Side-chain changes in a minibinder against a Bacteroidota RNA methyltransferase

The target, an RNA methyltransferase from Bacteroidota, had the sequence: MQKLPHNDIVRISPNNLSTTERHPIVLLLDNIRSAHNVGSSLRSADGALIEQVILSGYSPSPDHKSAMKTALGAQDFVPWTQSVDPAQTIRDYKKKGYIIAALEITDSPTQVDELSMSHFPLLLIAGNEVNGVSDEIMNLCDLSIEIPQYGAKQSLNVSVAVGIALFNLVERYRSFAQPNLV

The starting minibinder, of 91 residues, had the sequence: ELKIKFYILEPEELEDFREDYGGENIAAIEIPDPDDLSSEENAVIDEFLSTLIKASGGTGTISLEEFKEIFEEYKDVLAVNVHFLNEDLLQ

Predicted starting complex, target first:
């Protein structure tokens, strides 16, 4: 077993991204304190080839130098926008038929393997490093996705949780595009 | 009226941030690692940040006068350092 040299790793050409069909997943980052967490989330969003990233509240812009260092150029390859009113943005996505999912620990979590085709397209919301997704935003959500924790810490770093959730969601969605063999 | 954009950063980021944005009408809000703060200190910080973003109408841009008024309300209980990257704003 050999590691592939960095230059031998095949990826979608940047010139072809505008014509590439993206997974029907949107990520909303609301009130993230850390530019590093925004940048890491953008890198995960590019790797998962999601539809776009939306930034709201005091979340740092991808133009922020610290976010750029962690994103390693991903901010140029995944669409991103800013929202001045995240509650209204969420309502607009609901009207488009998106399922609104909070990345949070709740009393009624949904596991990614419980999702069906009807749960896509999906808007995933991640919140503040300390307080998570606000109560106002939680009241707009259709479900919560939890990454089960078995260790001593109560939660993961938000950008780590985003990475796990996005790739799990992508794999779940992709399972529907390849018909199950009976 | 003079507008200022506010950014949140960790202490380790300050030197690079000054290098990148020095002279701009920016308030850099230096906040310690949440794990190094008490629950009460973190709550005051989140209240301060929420007050700022609400006053900005969600944009992260606010009048310098209003920023100073909000900061004065919290400064005696707030575990942050505010750095104005345009030194003329320190007047």
């Amino acid at each position: 077993m050999q590691k592939l040299p960095h230059n031998d790793i095949v990826r979608i050409s940047p010139n072809n991204l505008s014509t590439t069909e993206r997974h029907p997943i949107v990520l909303l980052l609301d009130n993230i304190r850390s530019a590093h967490n925004v940048g890491s989330s953008l890198r995960s969003a590019d790797g998962a080839l999601i539809e776009q990233v939306i930034l709201s509240g005091y979340s740092p812009s991808p133009d922020h130098k610290s976010a750029m260092k962690t994103a390693l150029g991903a901010q140029d390859f995944v669409p991103w926008t800013q929202s001045v009113d995240p509650a209204q943005t969420i309502r607009d996505y609901k009207k488009k038929g998106y399922i609104i999912a909070a990345l949070e620990i709740t009393d009624s979590p949904t596991q990614v393997d419980e999702l069906s085709m009807s749960h896509f397209p999906l808007l995933l919301i991640a919140g503040n490093e300390v307080n998570g997704v606000s109560d106002e935003i939680m009241n707009l959500c259709d479900l919560s996705i939890e990454i089960p924790q078995y260790g001593a810490k109560q939660s993961l770093n938000v950008s780590v949780a985003v990475g796990i959730a996005l790739f799990n969601l992508v794999e779940r969605y992709r399972s529907f595009a390849q018909p199950n063999l009976v | 009226e003079l507008k200022i954009k506010f950014y949140i950063l960790e202490p380790e980021e300050l030197e690079d941030f000054r290098e990148d944005y020095g002279g701009e009408n920016i308030a850099a809000i230096e906040i310690p690692d949440p794990d190094d703060l008490s629950s009460e200190e973190n709550a005051v910080i989140d209240e301060f940040l929420s007050t700022l973003i609400k006053a900005s109408g969600g944009t992260g841009t606010i009048s310098l006068e209003e920023f100073k008024e909000i900061f004065e309300e919290y400064k005696d209980v707030l575990a942050v350092n505010v750095h104005f990257l345009n030194e003329d704003l320190l007047q």

The site combined helical target residues (His36, Lys65, Ser66 and Lys69) with loops bearing Arg33, Ser34, Gly57, Tyr58, His64, Val130 and Asn131. The binder's first helix lay along His36 and the stretch from His64 to Ser66, its second helix faced Arg33, Tyr58 and Val130, and its first strand reached toward both patches. All structures and outcomes here are computational predictions, and none came from an assay.

Each round altered the running best, initially the starting design. Changed residues always belong to the binder, and the partners they touch to the target.

1. Asp20 to Glu in the first helix was paired with Leu49 to Glu in the second. Asp20 had rested against the target's Lys65, and Leu49 against Tyr58. Relative to the running best, predicted binding was worse, and the pair was dropped. No reliable pose emerged, so new contacts could not be assigned. A charge pressed against an aromatic ring was a plausible cause, although this round did not separate the changes.

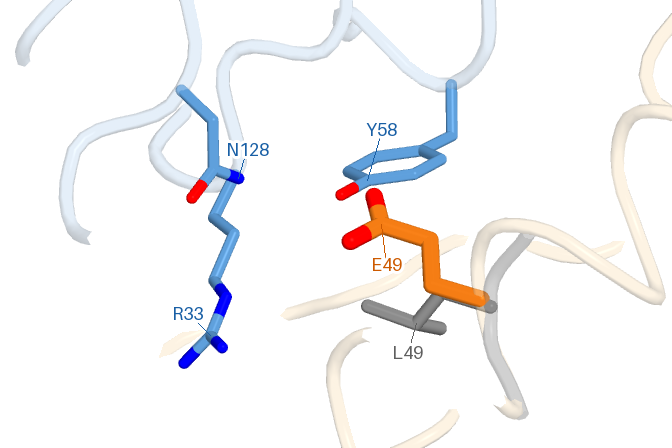
Leu49 to Glu, overlaid on the earlier design's pose near Arg33, Tyr58 and Asn128, with the old side chain gray, the new one orange and target residues blue. In every panel, a dashed line is a polar contact in that particular model; only those that persist from model to model count as bonds in the text.

2. Glu13 to Asn and Tyr21 to Trp both altered the first helix. Glu13 had touched His36 and hydrogen-bonded to Ser66, while Tyr21 had leaned on Lys65. The models suggested that the variant might well bind as tightly as the running best, which was retained. Asn13 made no lasting contact, Trp21 lay against His64, and the binder's Glu10 gained a hydrogen bond to Ser34. Gains and losses may have cancelled.

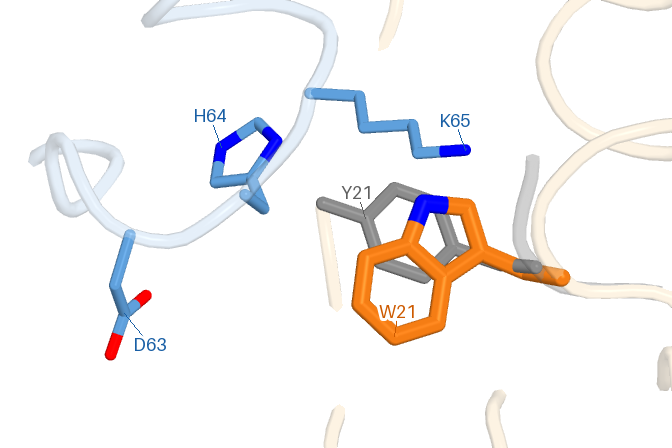
Tyr21 to Trp, with the target's Asp63, His64 and Lys65.

3. Glu13 to Asp and Asp16 to Glu exchanged two acids in the first helix. Glu13 had met His36 and Ser66, whereas Asp16 had only grazed Lys69. The resulting complex was predicted to be tighter, and this design became the running best. Asp13 hydrogen-bonded to His36 and Ser66, both new acids formed salt bridges with Lys69, and the binder's Glu10 bonded to Ser34. The shorter acid probably fitted its polar partners better while the longer one reached the lysine, but neither could be credited alone.

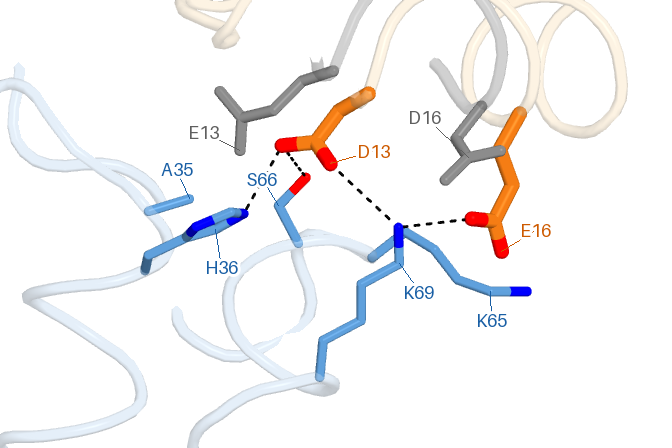
Glu13 to Asp and Asp16 to Glu, with the target's Ala35, His36, Lys65, Ser66 and Lys69.

4. Gly22 to Ser changed a loop residue with no persistent target contact. With serine in place, the modelled target was engaged about as well as before, and the change was not kept. Ser22 also stayed clear of the target, which probably explained the indifference.

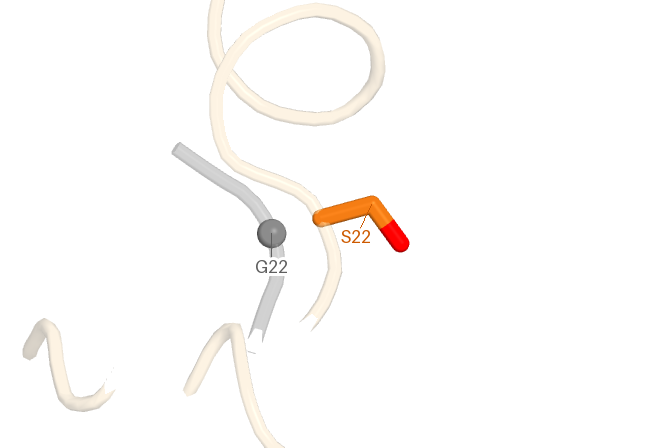
Gly22 to Ser, with no target residue near enough to be drawn.

5. Asp20 to Phe in the first helix accompanied Ile31 to Trp in a loop. In the running best, Asp20 had packed and formed a salt bridge with Lys65, and Ile31 had brushed Arg33. Carrying both, the computed complex appeared about equally stable, and neither was adopted. Phe20 still touched Lys65 but could not pair with its charge. Trp31 lay against Arg33 and Tyr58, with a backbone hydrogen bond to Arg33, which also gained bonds to the binder's Glu10 and Pro32. However, the binder's Asn42 lost its hydrogen bonds to Arg33, and Asp13 its bridge to Lys69. The interface seemed to have traded contacts evenly.

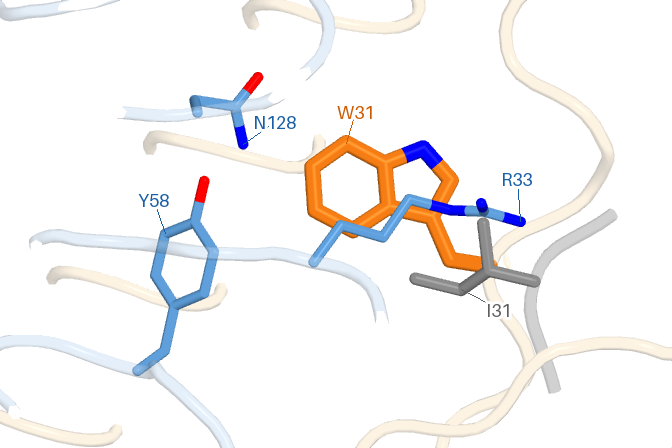
Ile31 to Trp, with the target's Arg33, Tyr58 and Asn128.

6. Glu10 to Val, in the loop before the first helix, was combined with Phe17 to Tyr within that helix. Glu10 had hydrogen-bonded to Ser34 and touched His36, and Phe17 had packed against His64. Against the running best, the prediction was worse, and both were discarded. Val10 only skimmed His36, and Tyr17 made glancing contact with His64, Lys65 and Ser66. Valine's inability to accept a hydrogen bond, or poorer seating of the hydroxylated ring, could have been responsible.

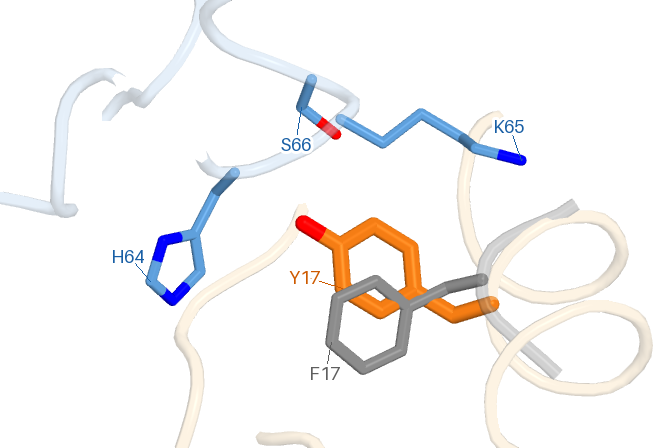
Phe17 to Tyr, with the target's His64, Lys65 and Ser66.

7. Asp46 to Ser and Leu49 to Gln fell on the second helix. Asp46 had formed a salt bridge with Arg33 and hydrogen bonds to Tyr58, Asn128 and Asn131, while Leu49 had lain on Tyr58. Together, the changes were expected to make binding far weaker, and they were rejected. The variant could not be placed on the target with confidence. It had given up both a well-connected charge and a hydrophobic contact, and either loss might have unseated the helix.

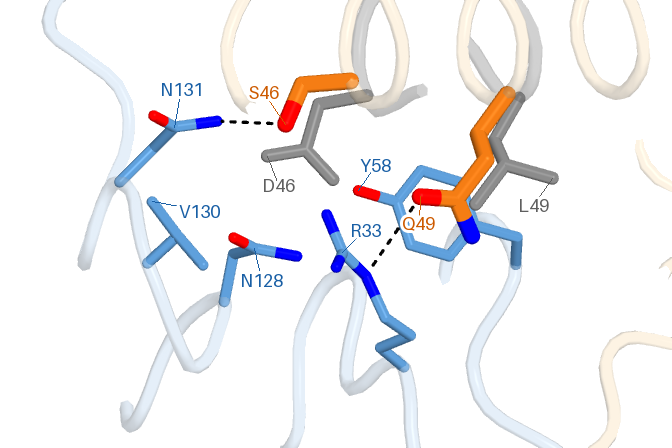
Asp46 to Ser and Leu49 to Gln, with the target's Arg33, Tyr58, Asn128, Val130 and Asn131.

8. Leu49 to Phe and Ile53 to Arg enlarged neighbours on the second helix. Both original residues had touched Tyr58, and Ile53 had also met Gly57. The complex was predicted to be looser, so the running best stood. Both replacements kept those contacts, and Arg53 added a hydrogen bond to the Gly57 backbone, but the binder's Phe17 left His64. The extra bulk may have shifted the binder enough to disturb the other patch.

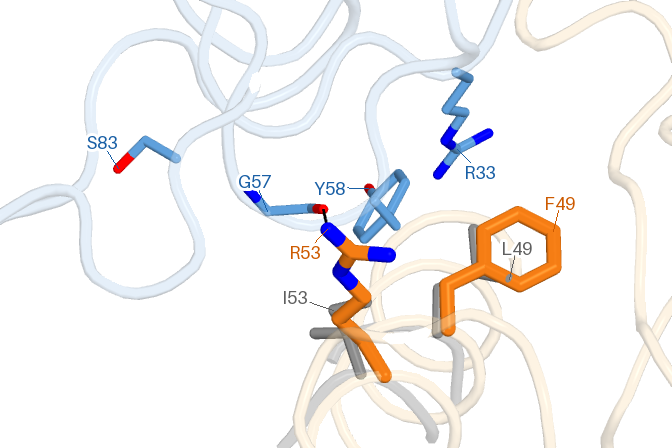
Ile53 to Arg and Leu49 to Phe, with the target's Arg33, Gly57, Tyr58 and Ser83.

9. Asp20 to Glu was made by itself, lengthening the first-helix acid that had paired with Lys65. With Glu20 in place, predicted engagement matched that of the running best, and Asp20 stayed. Both the packing and the salt bridge survived, presumably because the flexible lysine accommodated either length. This pointed to Leu49 to Glu as the liability in round 1, although the background had since changed.

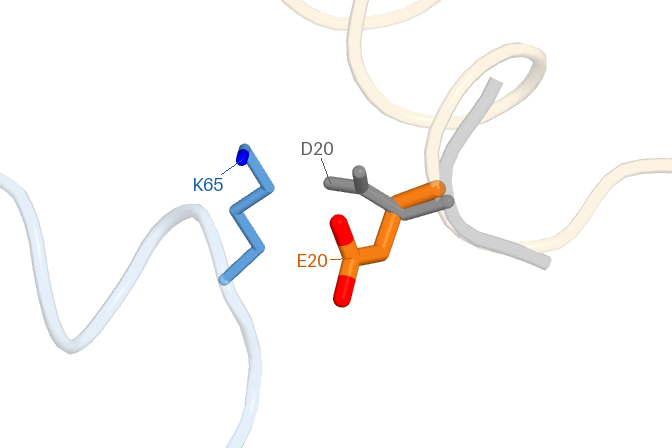
Asp20 to Glu, with the target's Lys65.

10. Tyr7 to Phe removed the hydroxyl from a first-strand ring that had rested on His64. The modelled complex appeared as stable as the running best, and tyrosine was retained. Phe7 packed against the same histidine, suggesting that the hydroxyl contributed little.

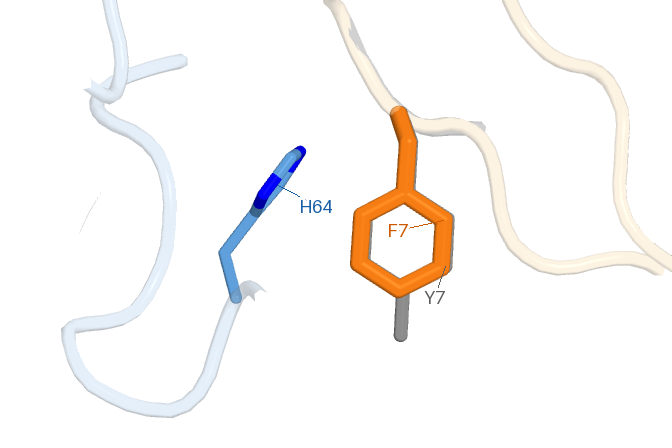
Tyr7 to Phe, with the target's His64.

11. Leu49 to Asn changed only the second-helix leucine that had packed against Tyr58. Predicted binding was far worse than for the running best, and the change was abandoned. Asn49 still touched Tyr58, so proximity was evidently insufficient. A polar amide probably covered the ring poorly, and asparagine also favours helices less than leucine does. The result was consistent with the setbacks that accompanied Glu and Gln here.

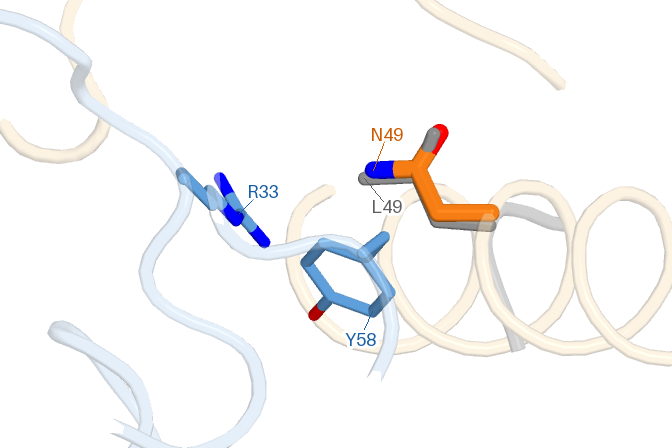
Leu49 to Asn, with the target's Arg33 and Tyr58.

12. Ile53 to Val shortened the second-helix side chain that had met Gly57 and Tyr58. By prediction, this variant might well bind as tightly as the running best, which remained in place. Val53 preserved both contacts, so isoleucine's extra carbon seemed dispensable.

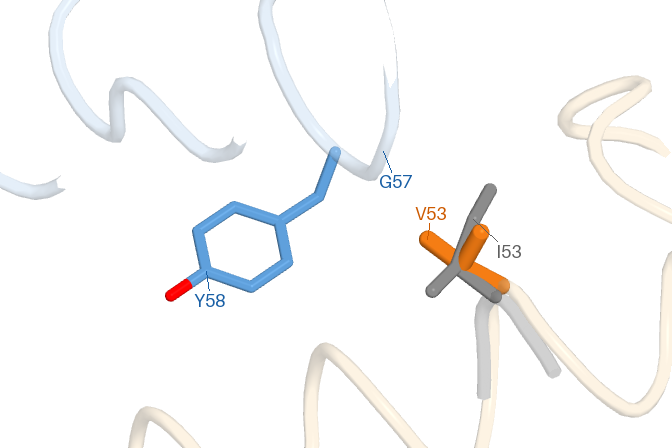
Ile53 to Val, with the target's Gly57 and Tyr58.

13. Glu12 to Lys reversed a first-helix charge that had scarcely reached His36. The computed complex was likely no different in strength, and the change was set aside. Lys12 had no stable partner. The binder's Asp13 lost its bonds to His36, Ser66 and Lys69, while Glu16 and Asp20 found Ser66 and Phe17 found Ala67. The helix apparently had an alternative, comparable way of settling on this patch.

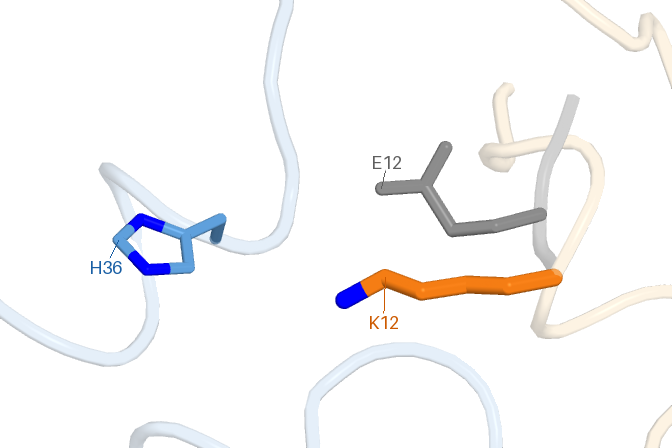
Glu12 to Lys, with the target's His36.

14. Glu10 to Arg in the loop was joined by Glu16 to Ala in the first helix. Glu10 had contacted Ser34 and His36, and Glu16 had formed a salt bridge with Lys69. With these in place, the target was predicted to be engaged less well, and the pair was dropped. Arg10 touched His36 without bonding to Ser34, and Ala16 merely grazed Ser66. The binder's Asp13 again lost its polar bonds, while Asp20, Tyr21 and Leu49 picked up contacts. Since round 13 had tolerated the same loss at Asp13, removing two acids from beside a basic surface seemed the likelier cause.

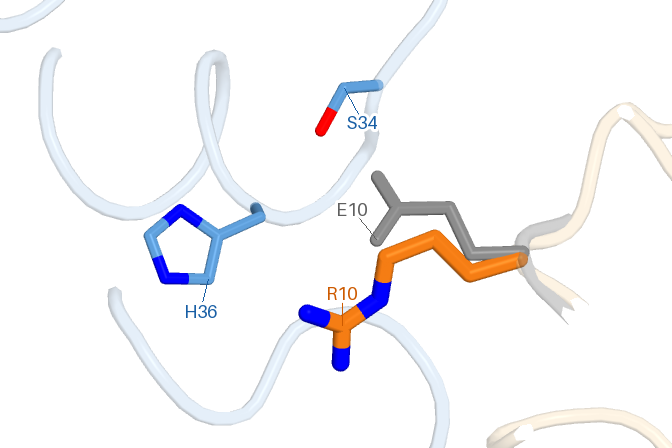
Glu10 to Arg, with the target's Ser34 and His36.

15. Glu1 to Met replaced the binder's first residue, which had no regular contact with the target. Carrying methionine, the modelled complex appeared just as stable, and the running best was unchanged. Met1 likewise lay away from the interface, where its chemistry probably mattered little.

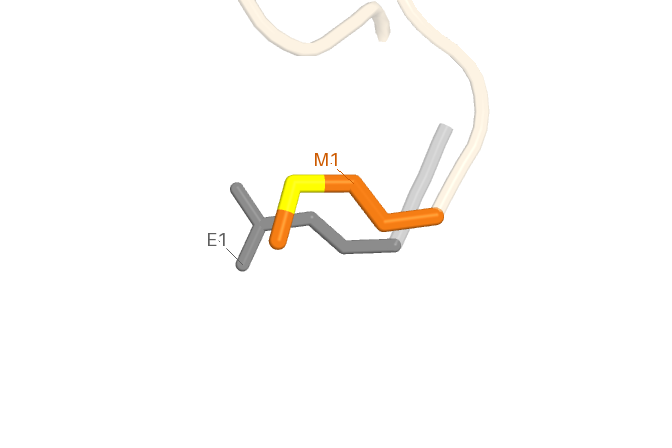
Glu1 to Met, with no target residue within drawing range.

16. Phe6 to Tyr in the first strand was coupled with Ile53 to Ala in the second helix. Phe6 had made no sustained target contact, whereas Ile53 had touched Gly57 and Tyr58. The comparison predicted better binding, and this variant became the running best. Tyr6 remained off the interface, and Ala53 kept only Tyr58. These contacts did not explain the gain. A small, helix-favouring alanine may have seated more easily, but an indirect effect of Tyr6 was also possible.

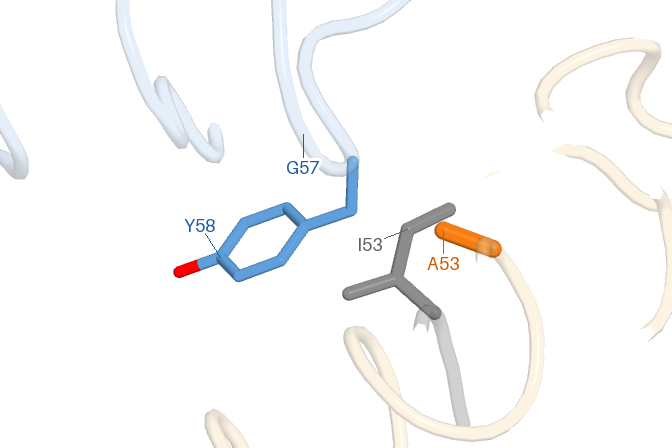
Ile53 to Ala, with the target's Gly57 and Tyr58.

17. Ile8 to Val in the first strand came with Phe17 to Asn in the first helix. In the running best, Ile8 had made a backbone hydrogen bond to His64, which Phe17 had touched lightly. The models indicated that the variant might well bind less tightly, and it was not kept. Val8 only brushed Arg33 and His64, and Asn17 lost contact altogether. The binder's Asp20 left Lys65, although Glu10, Tyr21 and Asp46 gained packing. Smaller side chains may have left the surface around His64 poorly supported.

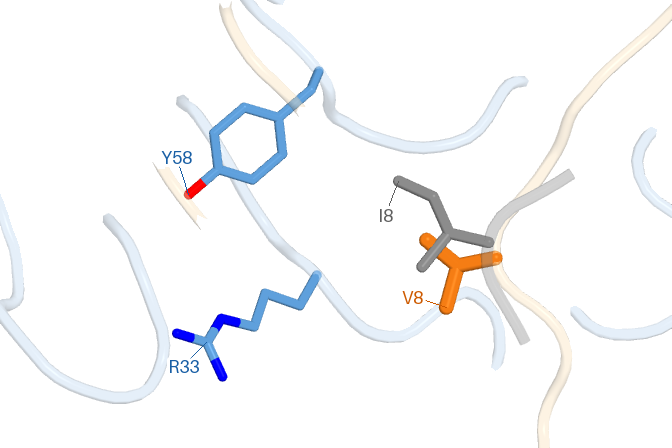
Ile8 to Val, with the target's Arg33 and Tyr58.

18. Leu9 to Ile altered a first-strand residue that had no consistent target contact. The resulting complex was predicted to be tighter, and it became the running best. Ile9 only just reached His64, while the binder's distant Gly58 gained a backbone hydrogen bond to the target's Gln82. Isoleucine's branched side chain suits strands and may have steadied this one, but the contacts offered no firm explanation.

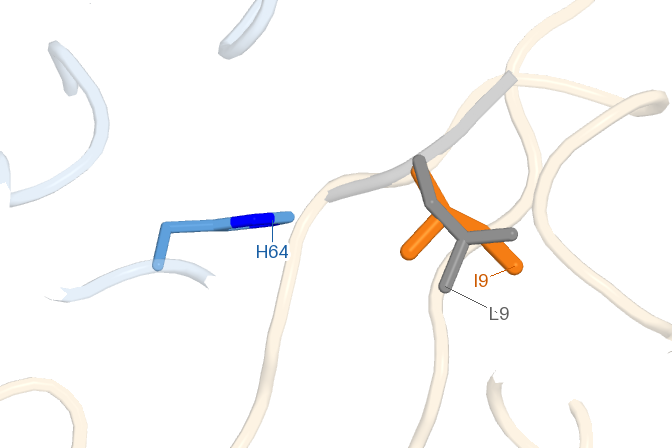
Leu9 to Ile, with the target's His64.

The best design overall came from round 18 and carried Tyr6, Ile9, Asp13, Glu16 and Ala53. It was predicted to bind far better than the starting design, with a confidently modelled interface.

Its sequence was: ELKIKYYIIEPEDLEEFREDYGGENIAAIEIPDPDDLSSEENAVIDEFLSTLAKASGGTGTISLEEFKEIFEEYKDVLAVNVHFLNEDLLQ

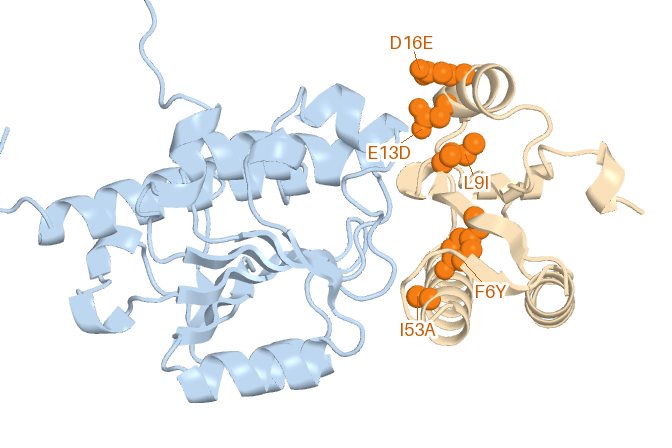
The whole final complex, with the target pale blue, the binder pale orange and side chains that differ from the start as orange spheres.

Against the target's Arg33 and Tyr58, the predictions favoured a second helix with leucine at position 49, the clearest single requirement, and a small nonpolar residue at 53. Asp46 paired with Arg33 and bonded to Tyr58, although its contribution was never isolated. The binder's Asn42 and Ile45 also met Arg33, and its Pro34 met Val130, but these were never varied.

Along the other patch, the predictions favoured acids: Glu10 for the target's Ser34, Asp13 for His36 and Ser66, Glu16 for Lys69, and Asp or Glu at 20 for Lys65, though the last charge seemed replaceable. Around His64, they favoured an aromatic ring at 7, isoleucine at 8 and 9, and phenylalanine at 17. Positions 1, 12 and 22 tolerated the changes tried. Above all, the models argued against a polar residue at 49. On the evidence of paired changes, they also disfavoured added bulk at 49 and 53, removal of the acids at 10, 16 or 46, and replacement of Phe17 with a more polar residue.